Biochemist: The target is a lipocalin-like protein from Sphingobacterium: MNLYRLIILVFSVLLLSSHAQQNPIHKKWKLVAEEITYFNFDNTRYEESRDRLDSIKNETVLFLPNGSFKSSDGDGSYKIIKDSVHLFLNGSTVSLKYELKNSKLVMERHIKESRFIIRSKLYLE
The starting nanobody is: QLQLVESGGGLVQAGGSMRLSCAASRNIVGLYMGWHRQAPGKQRELVAKIKDGDTDYADSVKGRFTISRDNTKNTVYLQMNSLKVEDTAVYYCAASRFENSYFYWGQGTQVTVSS

Here is the predicted structure of the unmutated complex.
Amino acid sequence: MNLYRLIILVFSVLLLSSHAQQNPIHKKWKLVAEEITYFNFDNTRYEESRDRLDSIKNETVLFLPNGSFKSSDGDGSYKIIKDSVHLFLNGSTVSLKYELKNSKLVMERHIKESRFIIRSKLYLE
Amino acid sequence: QLQLVESGGGLVQAGGSMRLSCAASRNIVGLYMGWHRQAPGKQRELVAKIKDGDTDYADSVKGRFTISRDNTKNTVYLQMNSLKVEDTAVYYCAASRFENSYFYWGQGTQVTVSS
């Protein structure tokens, strides 16, 4: 086996390994819905009649492999640490737990208010 | 897409009061909401902002203006007291998921303060 064939094979494996490690989050996502639920500080449900599921149209977010994002809410940078995506724009940070299954993305954050906790879940496809 | 509609503007005498409303087309929970204004020949400036109960105001309006919101009505308010001629401007409601970077804007409502 000549050296040239070995070099081509090694480069081919490296290219495949690089593509195989690409995070599936790196695409343009369409925001389709937001679910709002309310919790007491002990994590029991608070006033379930306030729960909302809103359809969302014409809002998108693109996560680029270079660590930048582009969205209907503006452009910035992001980092993925464990199961969370951290969005940075103009000195502001929004951090969301994310789950990615079957080409669907769900991003979730909790917002602590004076008397309850609000959970916001964003559904993206 | 999030749509914002301002109302409540008009003509008012100096020293008077006025309340602006901003109706959102969907849930505003978790959004930074703000009021900006633009006087003739001037750049648009932030007047007040609110997120999760936290408020902040431009120095020129502190103690006179109050921002508030009602999440059940998807509405943000600006109560303006002790109005001055210098408060004359078009007032815009704005929103974003990020602080200090507003990407959804209303069309504005004129506030005119006469001496």

Structural biologist: All structures and binding effects here are computed predictions, not experimental findings.

Biochemist: Numbering sequentially along each chain, the binder's Phe98 in CDR3 rests against target Phe69, Asp73, Leu87, Leu89, Ser92 and Val94. Tell me whether F98Y affects binding.

Structural biologist: It seems to: predicted binding weakens, and the variant cannot be placed reliably. This largely hydrophobic patch probably accommodates an added hydroxyl poorly.

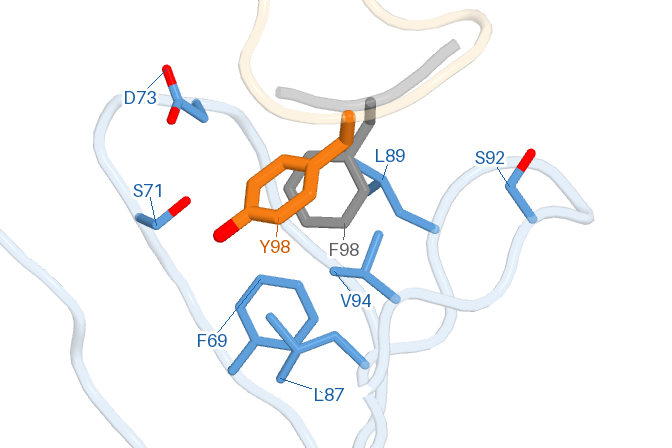
F98Y near target Phe69, Leu87 and Val94, with the old side chain gray, the new one orange and target residues blue. Dashes in these pictures mark polar contacts in a single prediction; the discussion ignores those that don't recur across predictions.

Biochemist: Phe103 in CDR3 lies against target Asp73 and Gly74. Would F103A make a stronger or a weaker candidate?

Structural biologist: Stronger, by prediction. Ala103 still touches Asp73, while binder Arg97 gains a backbone hydrogen bond to it. Binder Gln1 and Ser101 also meet target Asn58 and Leu89, respectively. Removing the ring may let the loop settle closer. F103A joins the parent sequence.

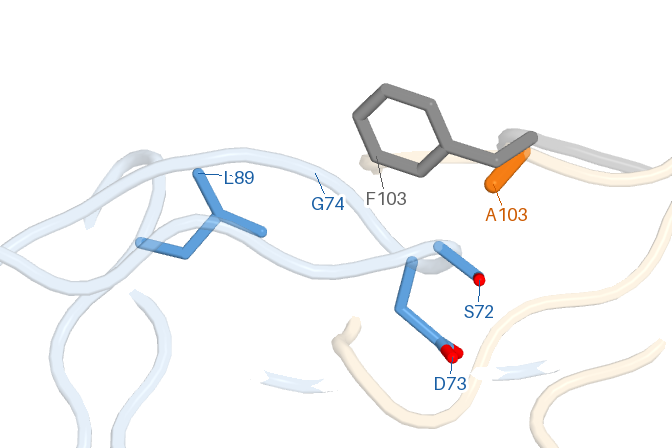
F103A beside target Asp73 and Gly74.

Biochemist: Ser96 in CDR3 only grazes target Asp73. How would S96K change engagement?

Structural biologist: It greatly weakens predicted engagement, leaving no dependable binding geometry. Despite the nearby acid, there may be too little room for lysine.

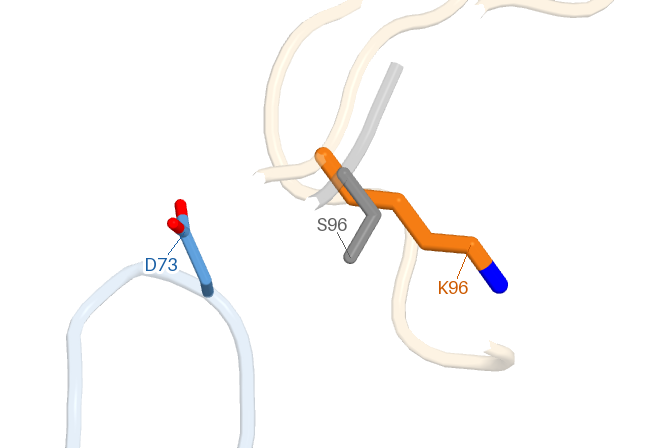
S96K beside target Asp73.

Biochemist: Back to binder Phe98, on the target's hydrophobic patch. True or false: F98L would cost some binding.

Structural biologist: True, predicted binding drops. Leucine keeps target Phe69, Asp73, Leu89 and Val94 and adds Gly74, but loses Leu87 and Ser92. Binder Tyr104 also loses its hydrogen bond to Asp73. Taken with tyrosine, this suggests the patch prefers a wholly nonpolar ring.

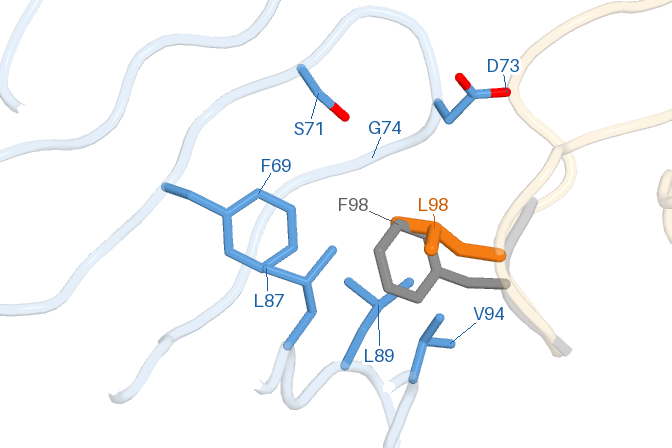
F98L among target Phe69, Leu87, Leu89 and Val94.

Biochemist: Arg26 in CDR1 forms a salt bridge with target Glu59. Would R26Q bind any differently from the parent sequence?

Structural biologist: Yes, far more weakly in the prediction, with no trustworthy placement. The shorter, neutral glutamine may be unable to hold Glu59.

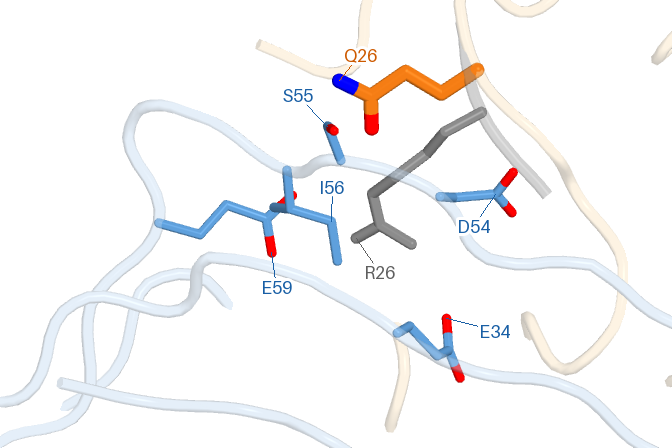
R26Q near target Asp54, Ile56 and Glu59.

Biochemist: Tell me whether R26D, replacing that same partner of target Glu59, affects binding.

Structural biologist: It seems to: computed binding weakens sharply, and the complex is again uncertain. Aspartate is shorter still, and target Glu34, Asp54 and Glu59 would probably repel it.

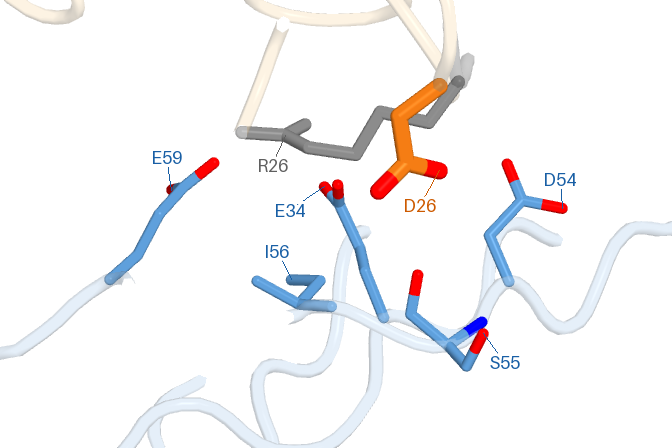
R26D laid onto the earlier design's pose, near target Glu34, Asp54 and Glu59.

Biochemist: Ser101 in CDR3 touches target Leu89. Would S101I be a stronger or a weaker candidate?

Structural biologist: Weaker, the prediction suggests. Isoleucine contacts target Leu89 and Asn90, while binder Gln1 loses target Asn58. Those contacts don't clearly explain the decline.

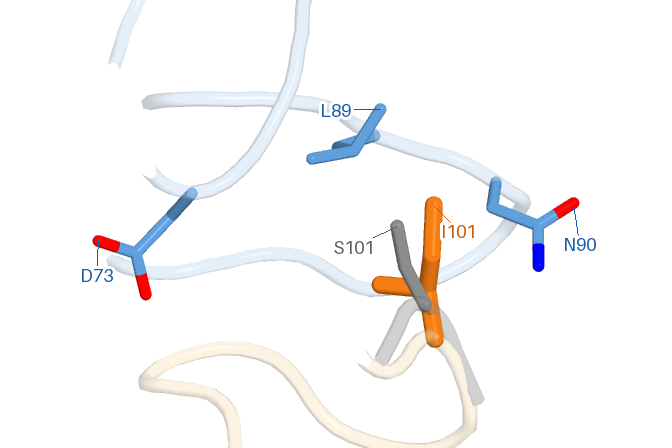
S101I beside target Leu89 and Asn90.

Biochemist: Asp52 in CDR2 sits against target Glu113, another negative charge. How would D52S change engagement?

Structural biologist: It strengthens modelled engagement. Serine hydrogen-bonds to Glu113, and removing the repulsion between two acids is the likely benefit. D52S is carried forward alongside F103A.

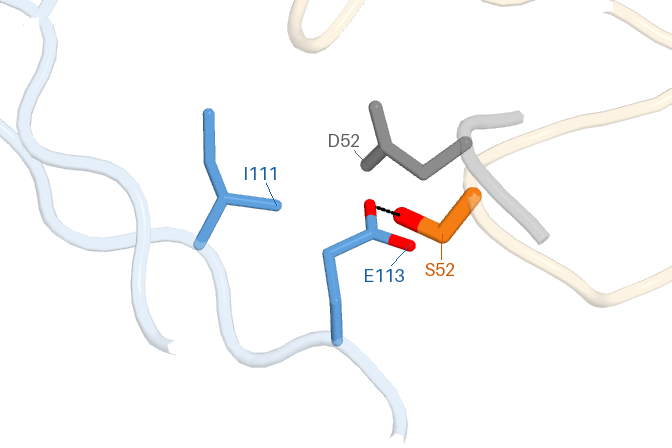
D52S near target Ile111 and Glu113.

Biochemist: Gly30 in CDR1 makes a backbone hydrogen bond to target Arg109. True or false: G30F would cost some binding.

Structural biologist: False; it gains a great deal of predicted binding. The hydrogen bond stays, and the ring nestles among target Ile36, Arg109, His110, Ile111, Ile118, Arg119 and Ser120. It apparently buries an isoleucine-rich surface that glycine left uncovered, outweighing a lost hydrogen bond between binder Asn74 and target Arg52. G30F enters the parent sequence.

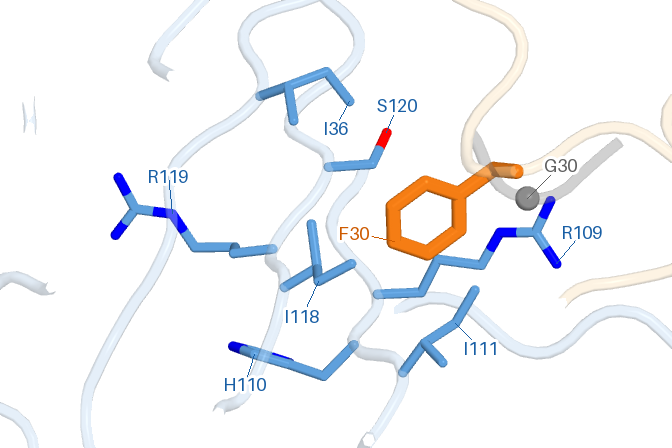
G30F among target Ile36, Arg109, Ile111 and Ile118.

Biochemist: Arg97 in CDR3 forms salt bridges with target Glu59 and Asp73, plus a backbone hydrogen bond to Asp73. Would R97H bind any differently?

Structural biologist: Yes, it is expected to bind more weakly. Histidine still touches and hydrogen-bonds to Asp73, but both salt bridges disappear, presumably because it is shorter and mostly uncharged.

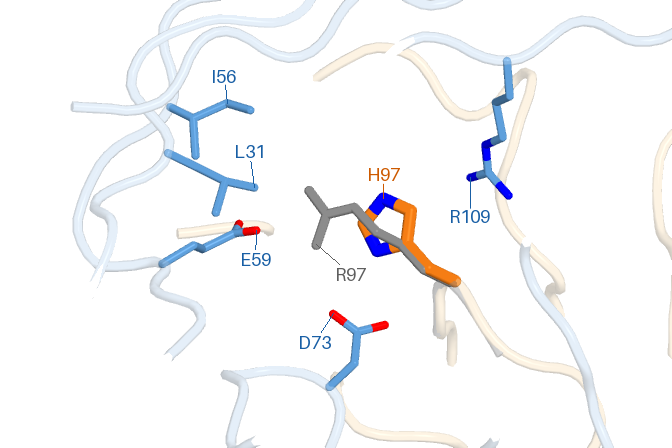
R97H near target Glu59 and Asp73.

Biochemist: Tell me whether R97K, at that same bridge between the target's acids, affects binding.

Structural biologist: It seems to: predicted binding falls steeply. Lysine keeps both salt bridges but loses the backbone hydrogen bond to Asp73, and binder Leu2 loses its own to Glu59. Arginine's broad, flat tip may matter beyond its charge, though the contacts don't fully explain so large a loss.

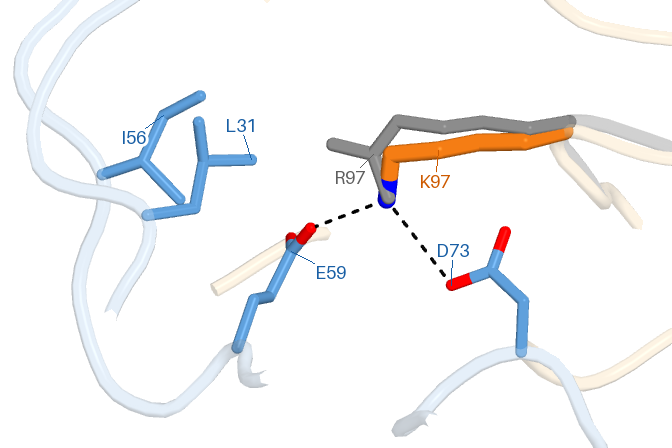
R97K near target Ile56, Glu59 and Asp73.

Biochemist: Binder Ser52 hydrogen-bonds to target Glu113. Would S52G be a stronger or a weaker candidate?

Structural biologist: Neither; it is predicted to be about equivalent, so serine stays. Glycine makes no lasting contact, which suggests that D52S helped mainly by removing the charge.

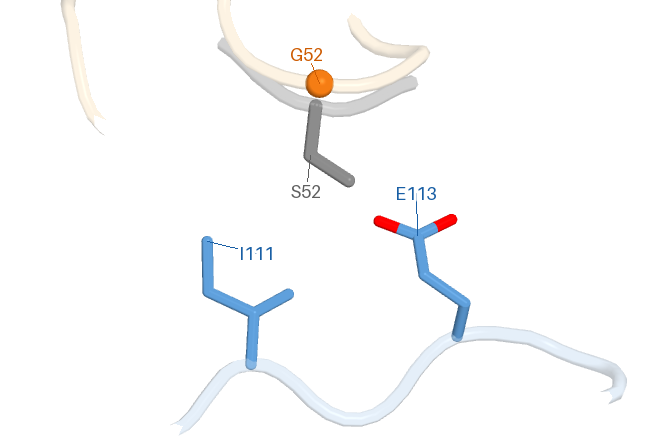
S52G near target Ile111 and Glu113.

Biochemist: Asn27 in CDR1 hydrogen-bonds to target Glu34 and Asp54 and leans on Ile36. How would N27R change engagement?

Structural biologist: It weakens computed engagement severely. Arginine keeps Ile36 and forms a salt bridge with Asp54, but gives up asparagine's hydrogen bonds and approaches the target's positive Arg52. That repulsion and the lost bonds probably outweigh the new bridge.

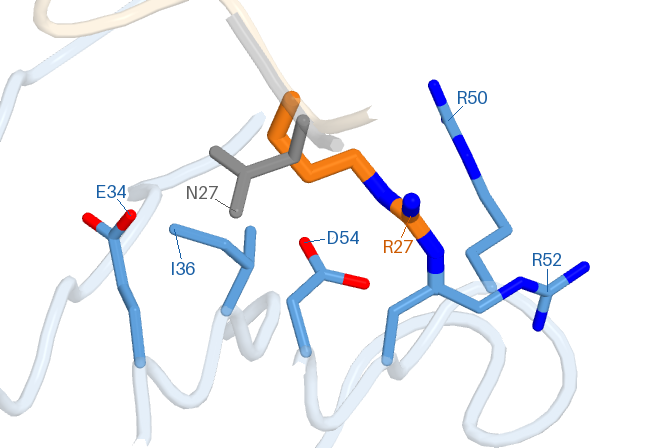
N27R among target Glu34, Ile36, Arg52 and Asp54.

Biochemist: In this round, binder Arg26 touches target Asp54 as well as pairing with Glu59. True or false: R26Y would cost some binding.

Structural biologist: False; predicted binding is retained, and the parent sequence keeps arginine. Tyrosine lies along target Asp54, Ile56 and Glu59 and hydrogen-bonds to Glu59. Given the glutamine and aspartate results, a large side chain that can donate a hydrogen bond may matter more than positive charge.

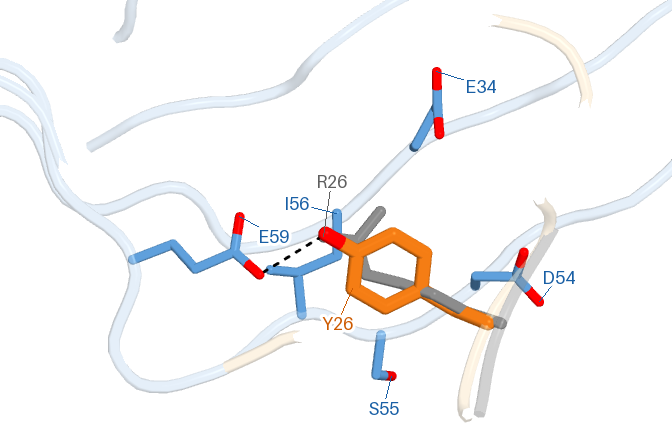
R26Y beside target Asp54, Ile56 and Glu59.

Biochemist: Glu99 in CDR3 makes a backbone hydrogen bond to target Ser92. Would E99W bind any differently?

Structural biologist: Yes, much more weakly, as modelled. Tryptophan moves onto target Phe69, Leu87 and Leu89, where binder Phe98 sits in the parent sequence. Binder Gln1 and Leu2 lose their backbone bonds to target Lys57 and Glu59. The new ring seems to compete for an occupied patch and shift the whole binder.

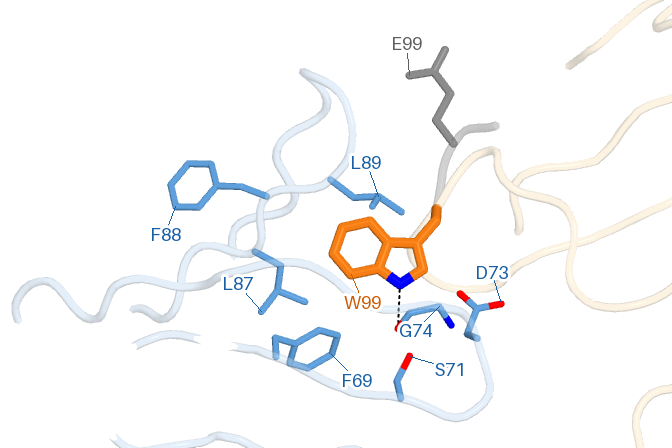
E99W near target Phe69, Leu87 and Leu89, with the old binder laid onto the new pose.

Biochemist: Binder Ser96 has just its glancing contact with target Asp73. Tell me whether S96R affects binding.

Structural biologist: It seems to: predicted binding is far weaker. Arginine finds no stable partner, and binder Phe98 loses target Phe69. As with lysine, a long, positive side chain here may distort the loop.

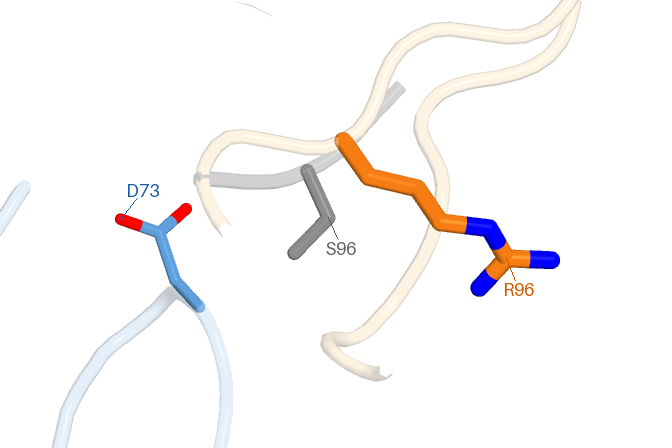
S96R near target Asp73.

Biochemist: Returning to binder Ser52 and its hydrogen bond with target Glu113, would S52Y be a stronger or a weaker candidate?

Structural biologist: Neither; the predictions are about level, and serine remains. Tyrosine trades that bond for contact with target Ile111, while binder Asn74 regains its bond to target Arg52. The position appears to tolerate neutral residues of very different sizes.

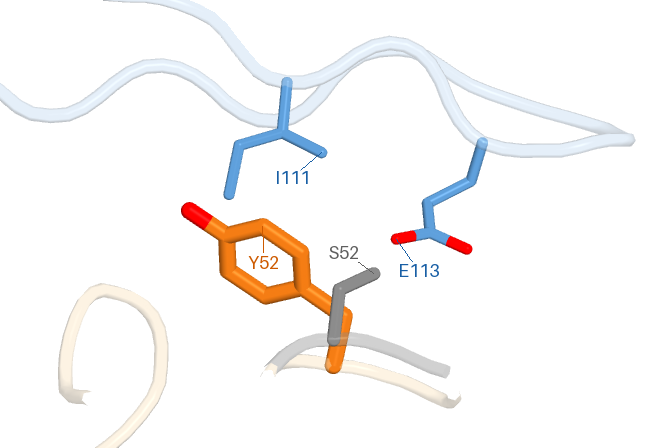
S52Y beside target Ile111 and Glu113.

Biochemist: Which design comes out best overall?

Structural biologist: The one with the mutations G30F/D52S/F103A. It has a confidently modelled interface and is predicted to bind far better than the start: QLQLVESGGGLVQAGGSMRLSCAASRNIVFLYMGWHRQAPGKQRELVAKIKSGDTDYADSVKGRFTISRDNTKNTVYLQMNSLKVEDTAVYYCAASRFENSYAYWGQGTQVTVSS

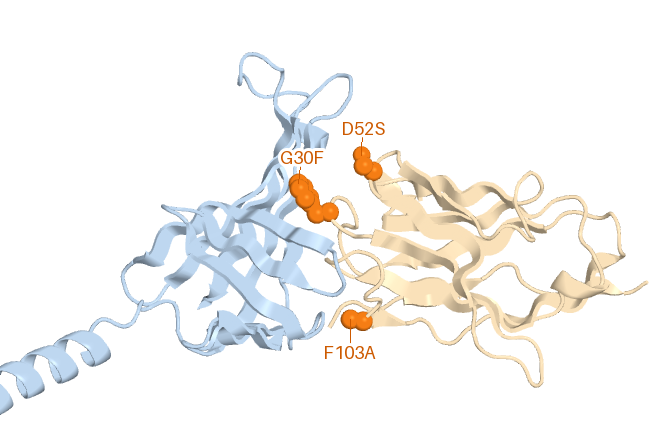
The whole final complex, with the target pale blue, the binder pale orange and the G30F/D52S/F103A side chains as orange spheres.

Biochemist: So what does this target want from a binder?

Structural biologist: The predictions favor a phenyl ring on each of two hydrophobic patches: binder Phe30 against target Ile36, Ile111 and Ile118, and binder Phe98 against target Phe69, Leu87, Leu89 and Val94. The target's acids appear to need particular partners. Binder Arg97 spans Glu59 and Asp73, binder Asn27 hydrogen-bonds to Glu34 and Asp54, and arginine or tyrosine at binder position 26 reaches Glu59.

Elsewhere on the binder, they favor a neutral residue at 52, facing target Glu113, and small side chains at 96, 101 and 103. They argue against glutamine or aspartate at 26, arginine at 27, long positive residues at 96 and tryptophan at 99, and against even conservative replacements for Arg97 and Phe98.